# Designing a minibinder against a nucleotidyltransferase domain

The target was a nucleotidyltransferase domain-containing protein, possibly one domain of a larger chain. Its site spanned helices and a neighbouring strand, with aromatic side chains bordered by charged ones. All structures and binding effects described here came from computation, and none was measured in a laboratory.

Target sequence: MVERSRRPHAQDGRQEAEEVISRIVKVIEQRYRPESIILFGSHAYGTPTEESDIDLLIVKRTRKPFHERYAEVSGLIRDVRRGWAVSTFVISPSELRERLRMGDQFLTEVMSRGRRLYGPEGVPPAG

Starting binder, 64 residues: MDAEERARRSSKRMRSPRRFFRFELRSMIRRGSSAEEIASLLRQMVEVAKEDGVDPVPFLRAVL

Folding the sequences together gives this model.
Amino acid sequence: MVERSRRPHAQDGRQEAEEVISRIVKVIEQRYRPESIILFGSHAYGTPTEESDIDLLIVKRTRKPFHERYAEVSGLIRDVRRGWAVSTFVISPSELRERLRMGDQFLTEVMSRGRRLYGPEGVPPAG
Amino acid sequence: MDAEERARRSSKRMRSPRRFFRFELRSMIRRGSSAEEIASLLRQMVEVAKEDGVDPVPFLRAVL
Repeated sequence: MVERSRRPHAQDGRQEAEEVISRIVKVIEQRYRPESIILFGSHAYGTPTEESDIDLLIVKRTRKPFHERYAEVSGLIRDVRRGWAVSTFVISPSELRERLRMGDQFLTEVMSRGRRLYGPEGVPPAG
Repeated sequence: MDAEERARRSSKRMRSPRRFFRFELRSMIRRGSSAEEIASLLRQMVEVAKEDGVDPVPFLRAVL
């Protein structure tokens, strides 16, 4: 009876990660108001471990230097990430287009294999 | 946990920022960017590592 109400350990960890990701996306959506949010890396298309970062690509129109964007989002999610390691990678739409045009293999992988968690389809580029 | 294990765990973190900065740095070098521009990128990498509480030195090493 008590055992039946408990989920398998692997399922519990995955559910915890999904809940944290959902909370993070909601905070970013509401307080940062980006164009889109894309989950990538092991949590999107790999086999995540407890030590795996939650990897988010955030497309947001901004002229701030990368490290200021990173710090801004990191601060917004600090209370909701609850000990999970999160990489919040912020790029503008024009920077994303330019890098893809230049053959950035990392961003090409993110855009083709990542999971869009927020934002309109095709913000850019549609893979 | 000794210093080497701690450093290894820290280097596993921030894979996405490492991959992003590696491409940007290689692109800058390929197109002949100035030393000042490259130094500015390295300073940004240090600030990102600090924001995550990660030792900047192993992070820079993993990018370079």

At the start, the binder's second helix lay against target F66, F89, R99 and F106, while its third helix met target F66, H67 and Y70. A script chose the edits, always applying them to the running best.

## The second helix and the residues around it

The first candidate combined R13G and F23G, and was predicted to perform far better against the target than the starting design. Binder R13, in a loop, had formed a salt bridge with target D53 and touched A85, while binder F23, in the second helix, had rested on target R99, M102 and D104. The glycines made only glancing contact, but binder F20 now reached target I91, binder E24 met F66, and binder R30 hydrogen-bonded to the M102 backbone. Removing bulk may have let the helix settle more favourably, although the pair did not reveal which edit mattered. Both were carried forward.

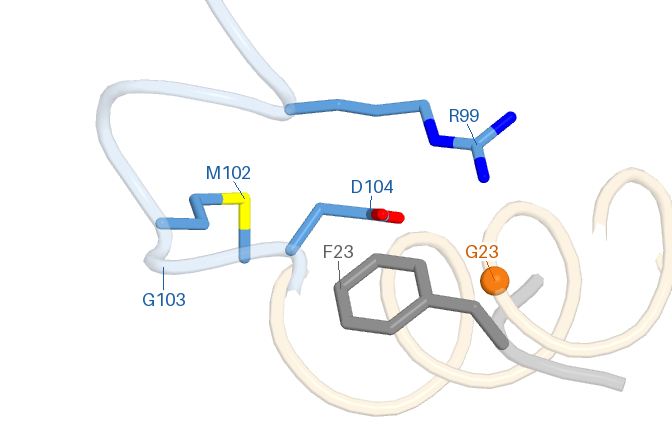
F23G near target R99, M102 and D104, with the old side chain gray, the new one orange and target residues blue. Each close-up shows one of several predicted models, with close polar atoms joined by dashes; the text follows the consensus of the predictions, so the two can differ.

With R6A and R9V in the first helix, predicted binding stayed put. Binder R9 had paired with target E51 in the starting design, but neither arginine had a steady partner in the running best, and neither replacement found one. Their charges seemed dispensable, and the edits were not kept.

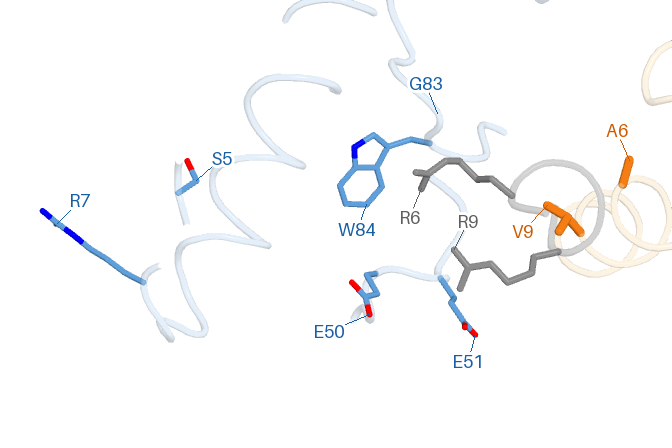
R9V and R6A, with target residues including E50, E51 and W84.

Introduced into the binder's third helix, S40G gave a computed affinity that was conserved. Neither serine nor glycine held a lasting contact with the target. Nearby, binder Q44 gained packing against target F66, without evident benefit, so the running best stood.

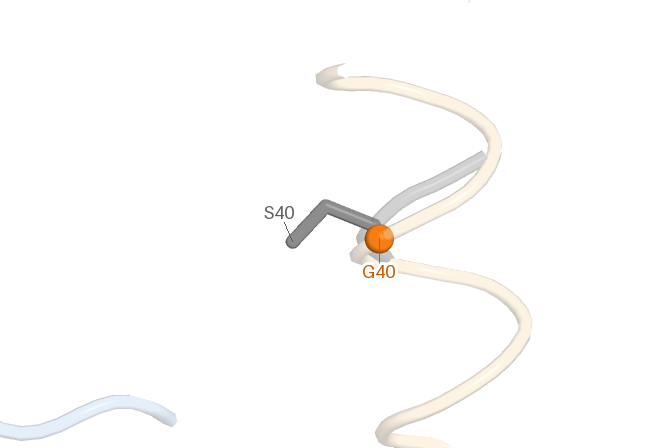
S40G, with no target residue close enough to be drawn.

The S16K variant was modelled to bind about as tightly as the running best. This second-helix serine had touched target F40 and F89 and hydrogen-bonded to D55. Lysine kept those neighbours, reached F106 and made a salt bridge with D55. The cost of desolvating and ordering a long charged side chain may have cancelled the gain, and serine stayed.

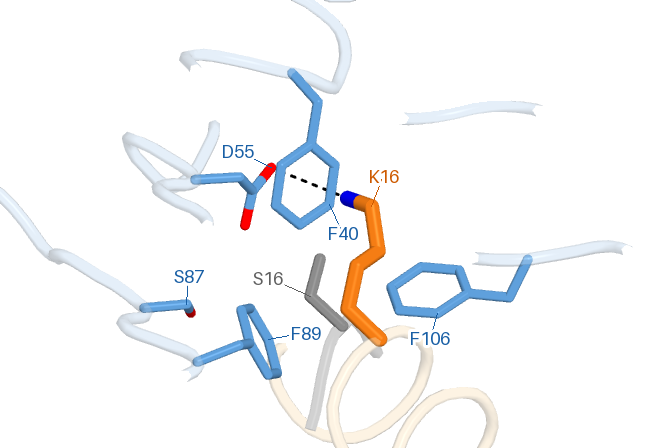
S16K among target F40, D55, F89 and F106.

## Where the two helices met the target's aromatic residues

The Q44K form performed far worse than the running best in the predictions. From the third helix, the glutamine had lain against target P65 and H67 and hydrogen-bonded to the F66 backbone. With lysine, no reliable complex emerged. A long, positive side chain may have been hard to accommodate so close to that backbone, and the edit was rejected.

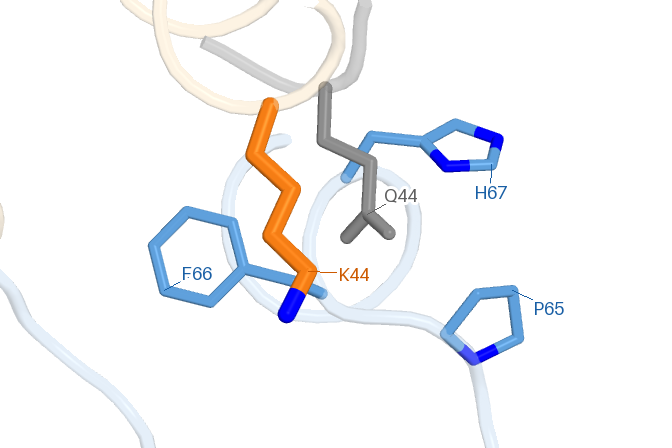
Q44K beside target P65, F66 and H67.

When G13M, F20L, E47M and E51Y were made together, predicted binding went down sharply, and the binder adopted a different pose. Binder F20 had nestled among target F66, F89, I91 and F106, whereas L20 sat by H67, Y70 and A71. Binder M47 and Y51 moved toward the vacated patch, both touching target F89, and M13 found no stable partner. The new hydrophobic side chains may have encouraged a competing arrangement, but no single edit could be blamed. All were dropped.

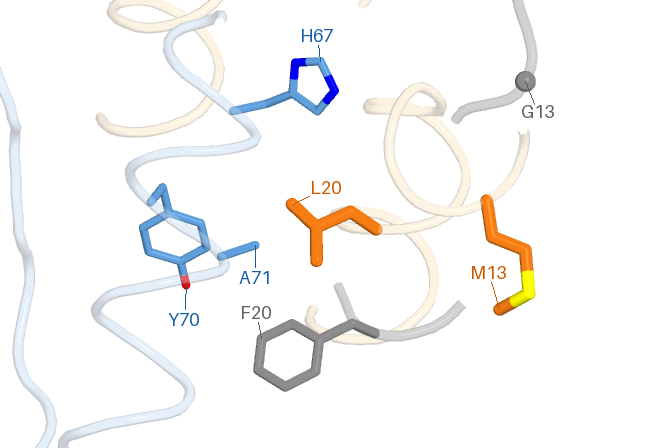
F20L and G13M with target H67, Y70 and A71, the old binder laid onto the new pose.

The combination of M1F, R9E, F21A and R31M gave an expected affinity that was badly compromised, with no trustworthy pose. Of the original residues, only binder F21 had steadily touched the target, at F66. Losing that ring could have weakened the interface or the binder's own core, though the other edits clouded the interpretation. The set was discarded.

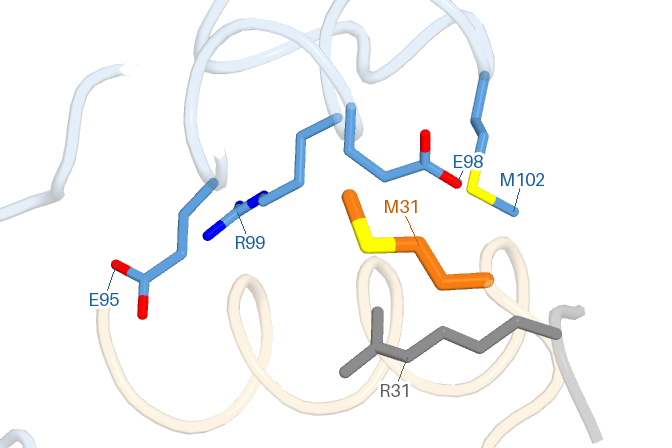
R31M near target E95, E98, R99 and M102, the variant laid onto the earlier design's pose.

A variant carrying M1Y, R6S, F20E and D52V was predicted to bind far less tightly than the running best and could not be placed with confidence. Binder M1 and R6 had been outside the interface. The other edits put a carboxylate where F20 had occupied a hydrophobic patch and removed the side chain with which binder D52 had hydrogen-bonded to target Y70. Either could have been costly, and nothing was retained.

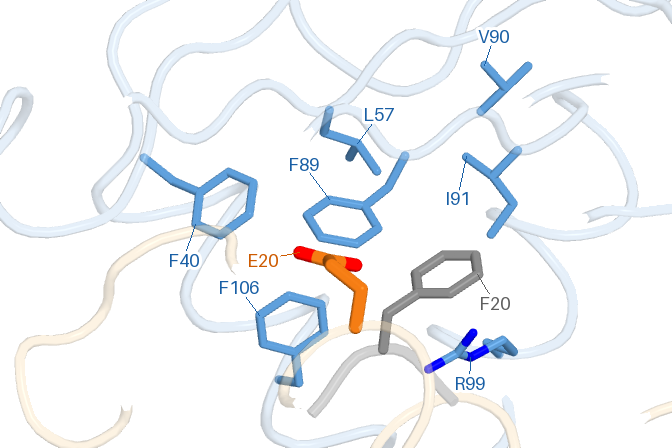
F20E among target F89, I91, R99 and F106, the variant laid onto the earlier design's pose.

## The periphery and the centre of the interface

Against the target, the R6Y form was computed to perform on a par with the running best. Like the arginine before it, the tyrosine made no persistent contact. An aromatic ring apparently offered little with nothing to rest against, and it was not adopted.

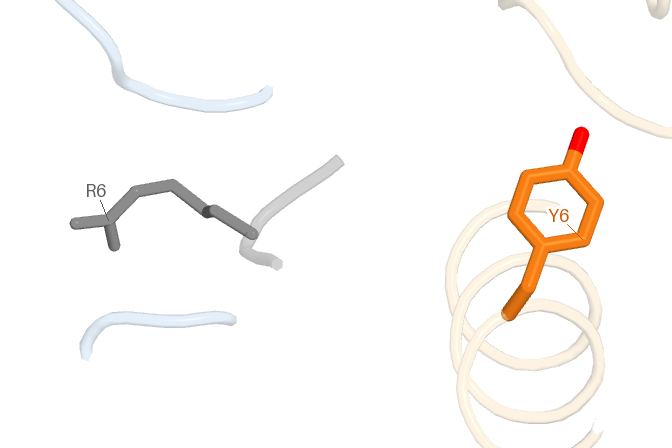
R6Y, the old binder laid onto the new pose, with no target residue near enough to show.

With S16R, P17H, E24L and Q44E, modelled binding fell steeply. Some changes looked attractive: binder R16 formed a salt bridge with target D55, H17 added contact with Y70, and E44 hydrogen-bonded to F66 and H67. However, binder L24 could not keep the glutamate's salt bridge with target R99. Binder F20 also lost target I91, and binder F21 and L41 lost F66. The added polar contacts seemingly failed to repay these losses, and the group was rejected.

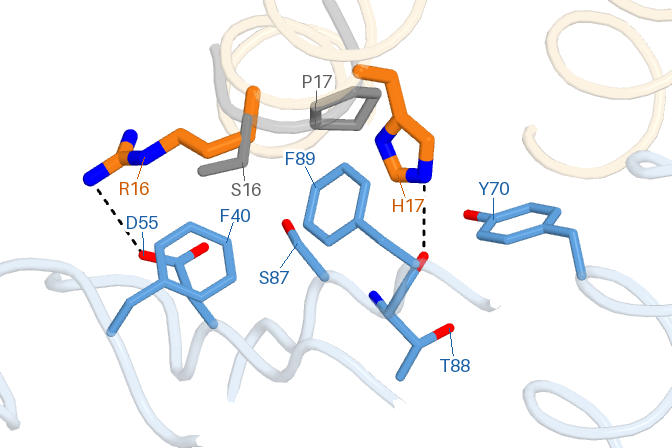
S16R and P17H with target residues including F40, D55, Y70 and F89.

P58A and A62E, in the binder's fourth helix, left the predicted affinity essentially intact. Neither position engaged the target before or after. A salt bridge appeared elsewhere, between binder K12 and target E51, but brought no clear advantage, so the running best was unchanged.

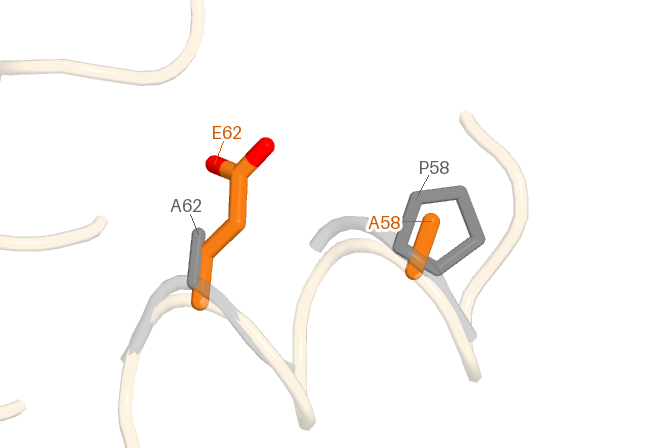
P58A and A62E, with no target residue within drawing range.

The complex with the F21I and E47A variant was expected to be far weaker than that of the running best, and its geometry was uncertain. Binder F21 had leaned on target F66, and binder E47 on H67. Smaller side chains may have undermined both contacts. This was another setback involving F21, although that position was never edited alone. Neither edit was kept.

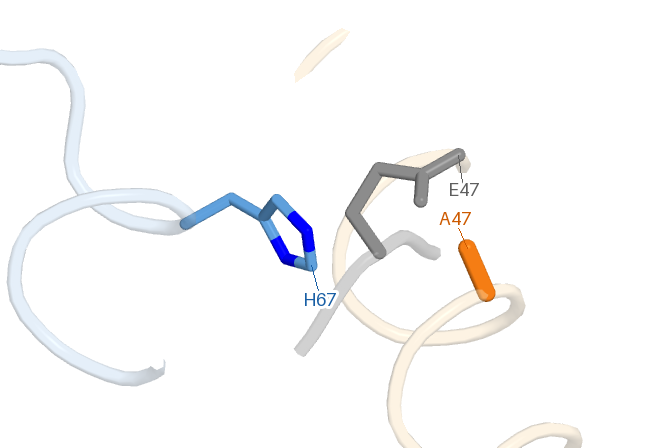
E47A next to target H67.

On its own, F20K performed far worse than the running best in the modelling, yielding no convincing pose. The phenylalanine had contacted target F66, F89, I91 and F106, with a backbone hydrogen bond to R99. Lysine would have brought a charge into this greasy patch without supplying a broad, flat ring. This was direct evidence that position 20 mattered, and phenylalanine remained.

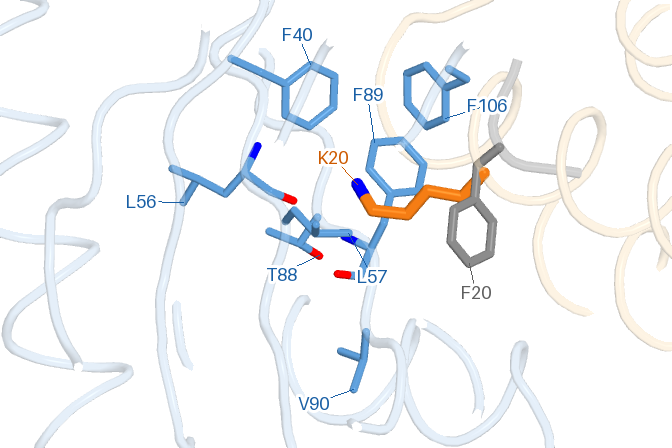
F20K near target F40, L57, F89 and F106, the variant laid onto the earlier design's pose.

When R6L, F20K, E47A and E51D came together, predicted binding again dropped heavily, and the binder had no dependable placement. Binder R6 had lacked a partner, E47 had touched target H67, and binder E51 had met target Y70, A71 and R78. Since F20K alone had been enough for such a loss, the candidate said little about its companions. It was set aside.

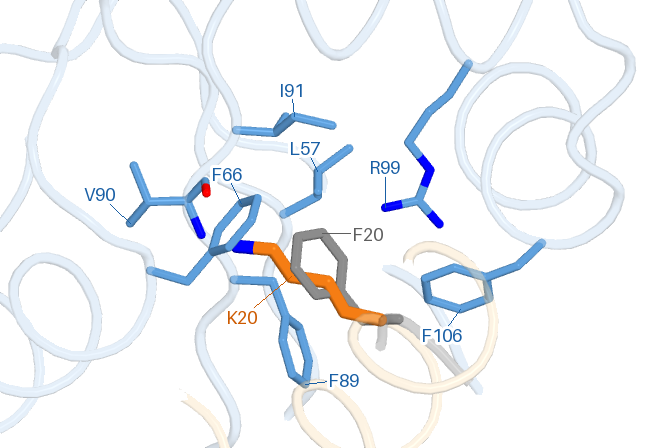
F20K among target F66, F89, I91 and F106, the variant laid onto the earlier design's pose.

## The rims of the site

Introduced into the second helix, S27L gave a predicted affinity that was improved. Serine had only grazed target R99 and M102, while leucine settled against both and against E98. Glutamate and arginine have hydrocarbon stems below their charged tips, and leucine probably benefited from covering these along with the methionine. This variant became the running best.

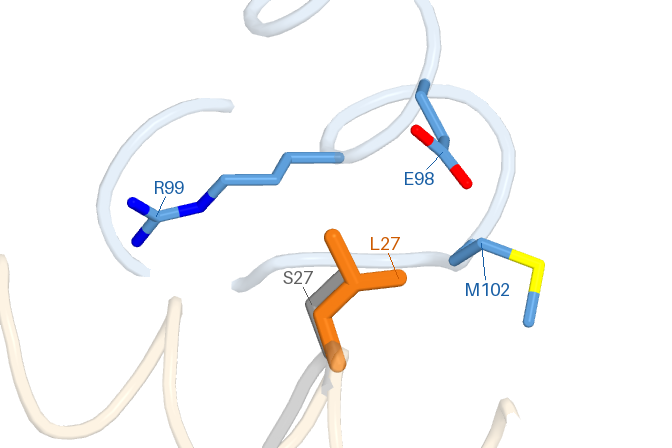
S27L against target E98, R99 and M102.

The variant with E37Y, S40G, Q44A and E51D, all in the third helix, was modelled to bind more tightly than the running best, in a shifted pose. Binder E37 had made no steady contact, but Y37 rested on target P65 and hydrogen-bonded to R69 and E95. Binder G40 formed a backbone-to-backbone hydrogen bond with target H67, and A44 sat against F66 and H67 without the glutamine's hydrogen bond. Binder D51 hydrogen-bonded to target Y70, giving up the glutamate's contacts with A71 and S74.

The shift also cost binder S16 its bond to target D55 and binder F21 its contact with F66, and brought binder E24 near the like-charged target E95. Small residues at 40 and 44 may have allowed a closer approach, consistent with the difficulty lysine had at 44. Yet S40G alone had been neutral, and the gain could only be assigned to the group. All four edits were carried forward.

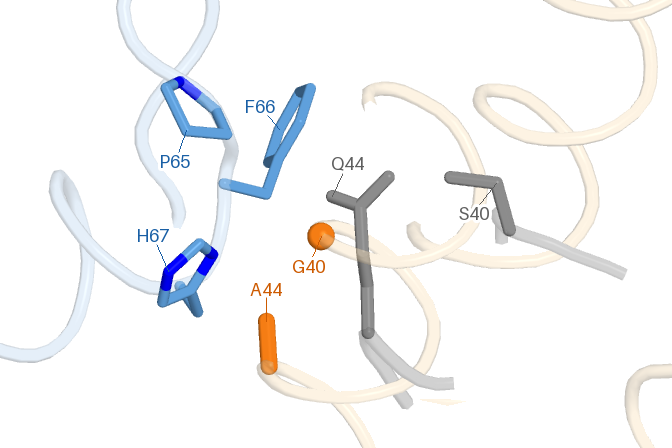
Q44A and S40G beside target P65, F66 and H67.

The G13R form, which restored the original loop residue, was predicted to perform on a par with the running best. Arginine touched target D53, where glycine had no regular contact, but did not recover its salt bridge. This hinted that F23G had mattered more in the first candidate, though the binder and its pose had since changed. Glycine stayed.

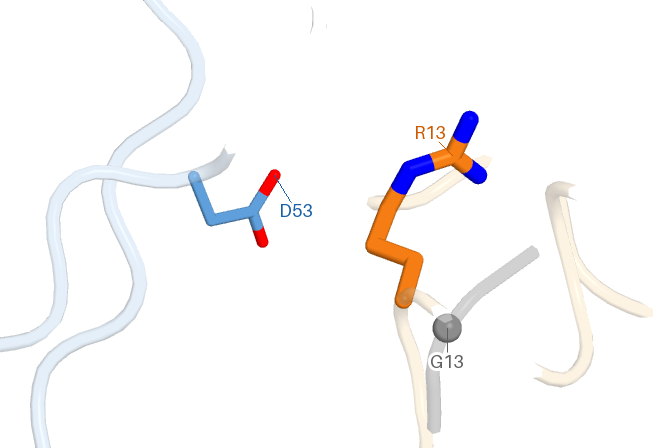
G13R near target D53.

With R19E and D51T, computed binding went down a long way, and no credible pose was found. Binder R19, in the second helix, had lain on target F106 and formed a salt bridge with E109, so glutamate would have turned attraction into repulsion. Threonine may also have disturbed binder D51's hydrogen bond to target Y70. The two effects could not be separated, and both edits were rejected.

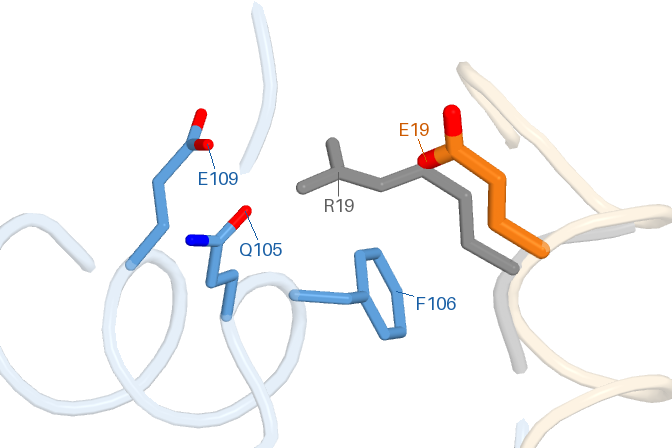
R19E near target Q105, F106 and E109, the variant laid onto the earlier design's pose.

## What the target wanted from a binder

The overall best carried R13G, F23G, S27L, E37Y, S40G, Q44A and E51D. It was predicted to bind far better than the starting design, with a confidently modelled interface.

Final binder: MDAEERARRSSKGMRSPRRFFRGELRLMIRRGSSAEYIAGLLRAMVEVAKDDGVDPVPFLRAVL

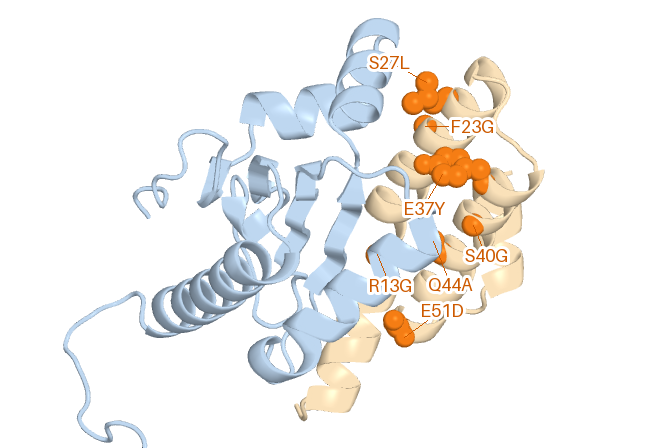
The whole final complex, with the target pale blue, the binder pale orange and side chains that differ from the start as orange spheres.

The predictions favoured a binder anchored by F20 among target F66, F89, I91 and F106, and supported by a hydrophobic side chain at 27 against the E95, E98 and R99 rim. Single edits backed both choices. The best design also kept binder R19 opposite target E109 and binder E24 paired with target R99, although those roles were tested only in combinations.

With the same caveat, the predictions favoured glycine at binder position 23, small residues at 40 and 44 beside target F66 and H67, a tyrosine at 37 reaching target R69 and E95, and a short hydrogen-bonding side chain at 51 for target Y70. They argued most clearly against lysine at 20 or 44, and more tentatively against replacing F21 or reversing the charge at 19. Edits at binder positions away from the target, such as 6, 9, 58 and 62, offered little, and an extra salt bridge was not in itself enough to improve predicted binding.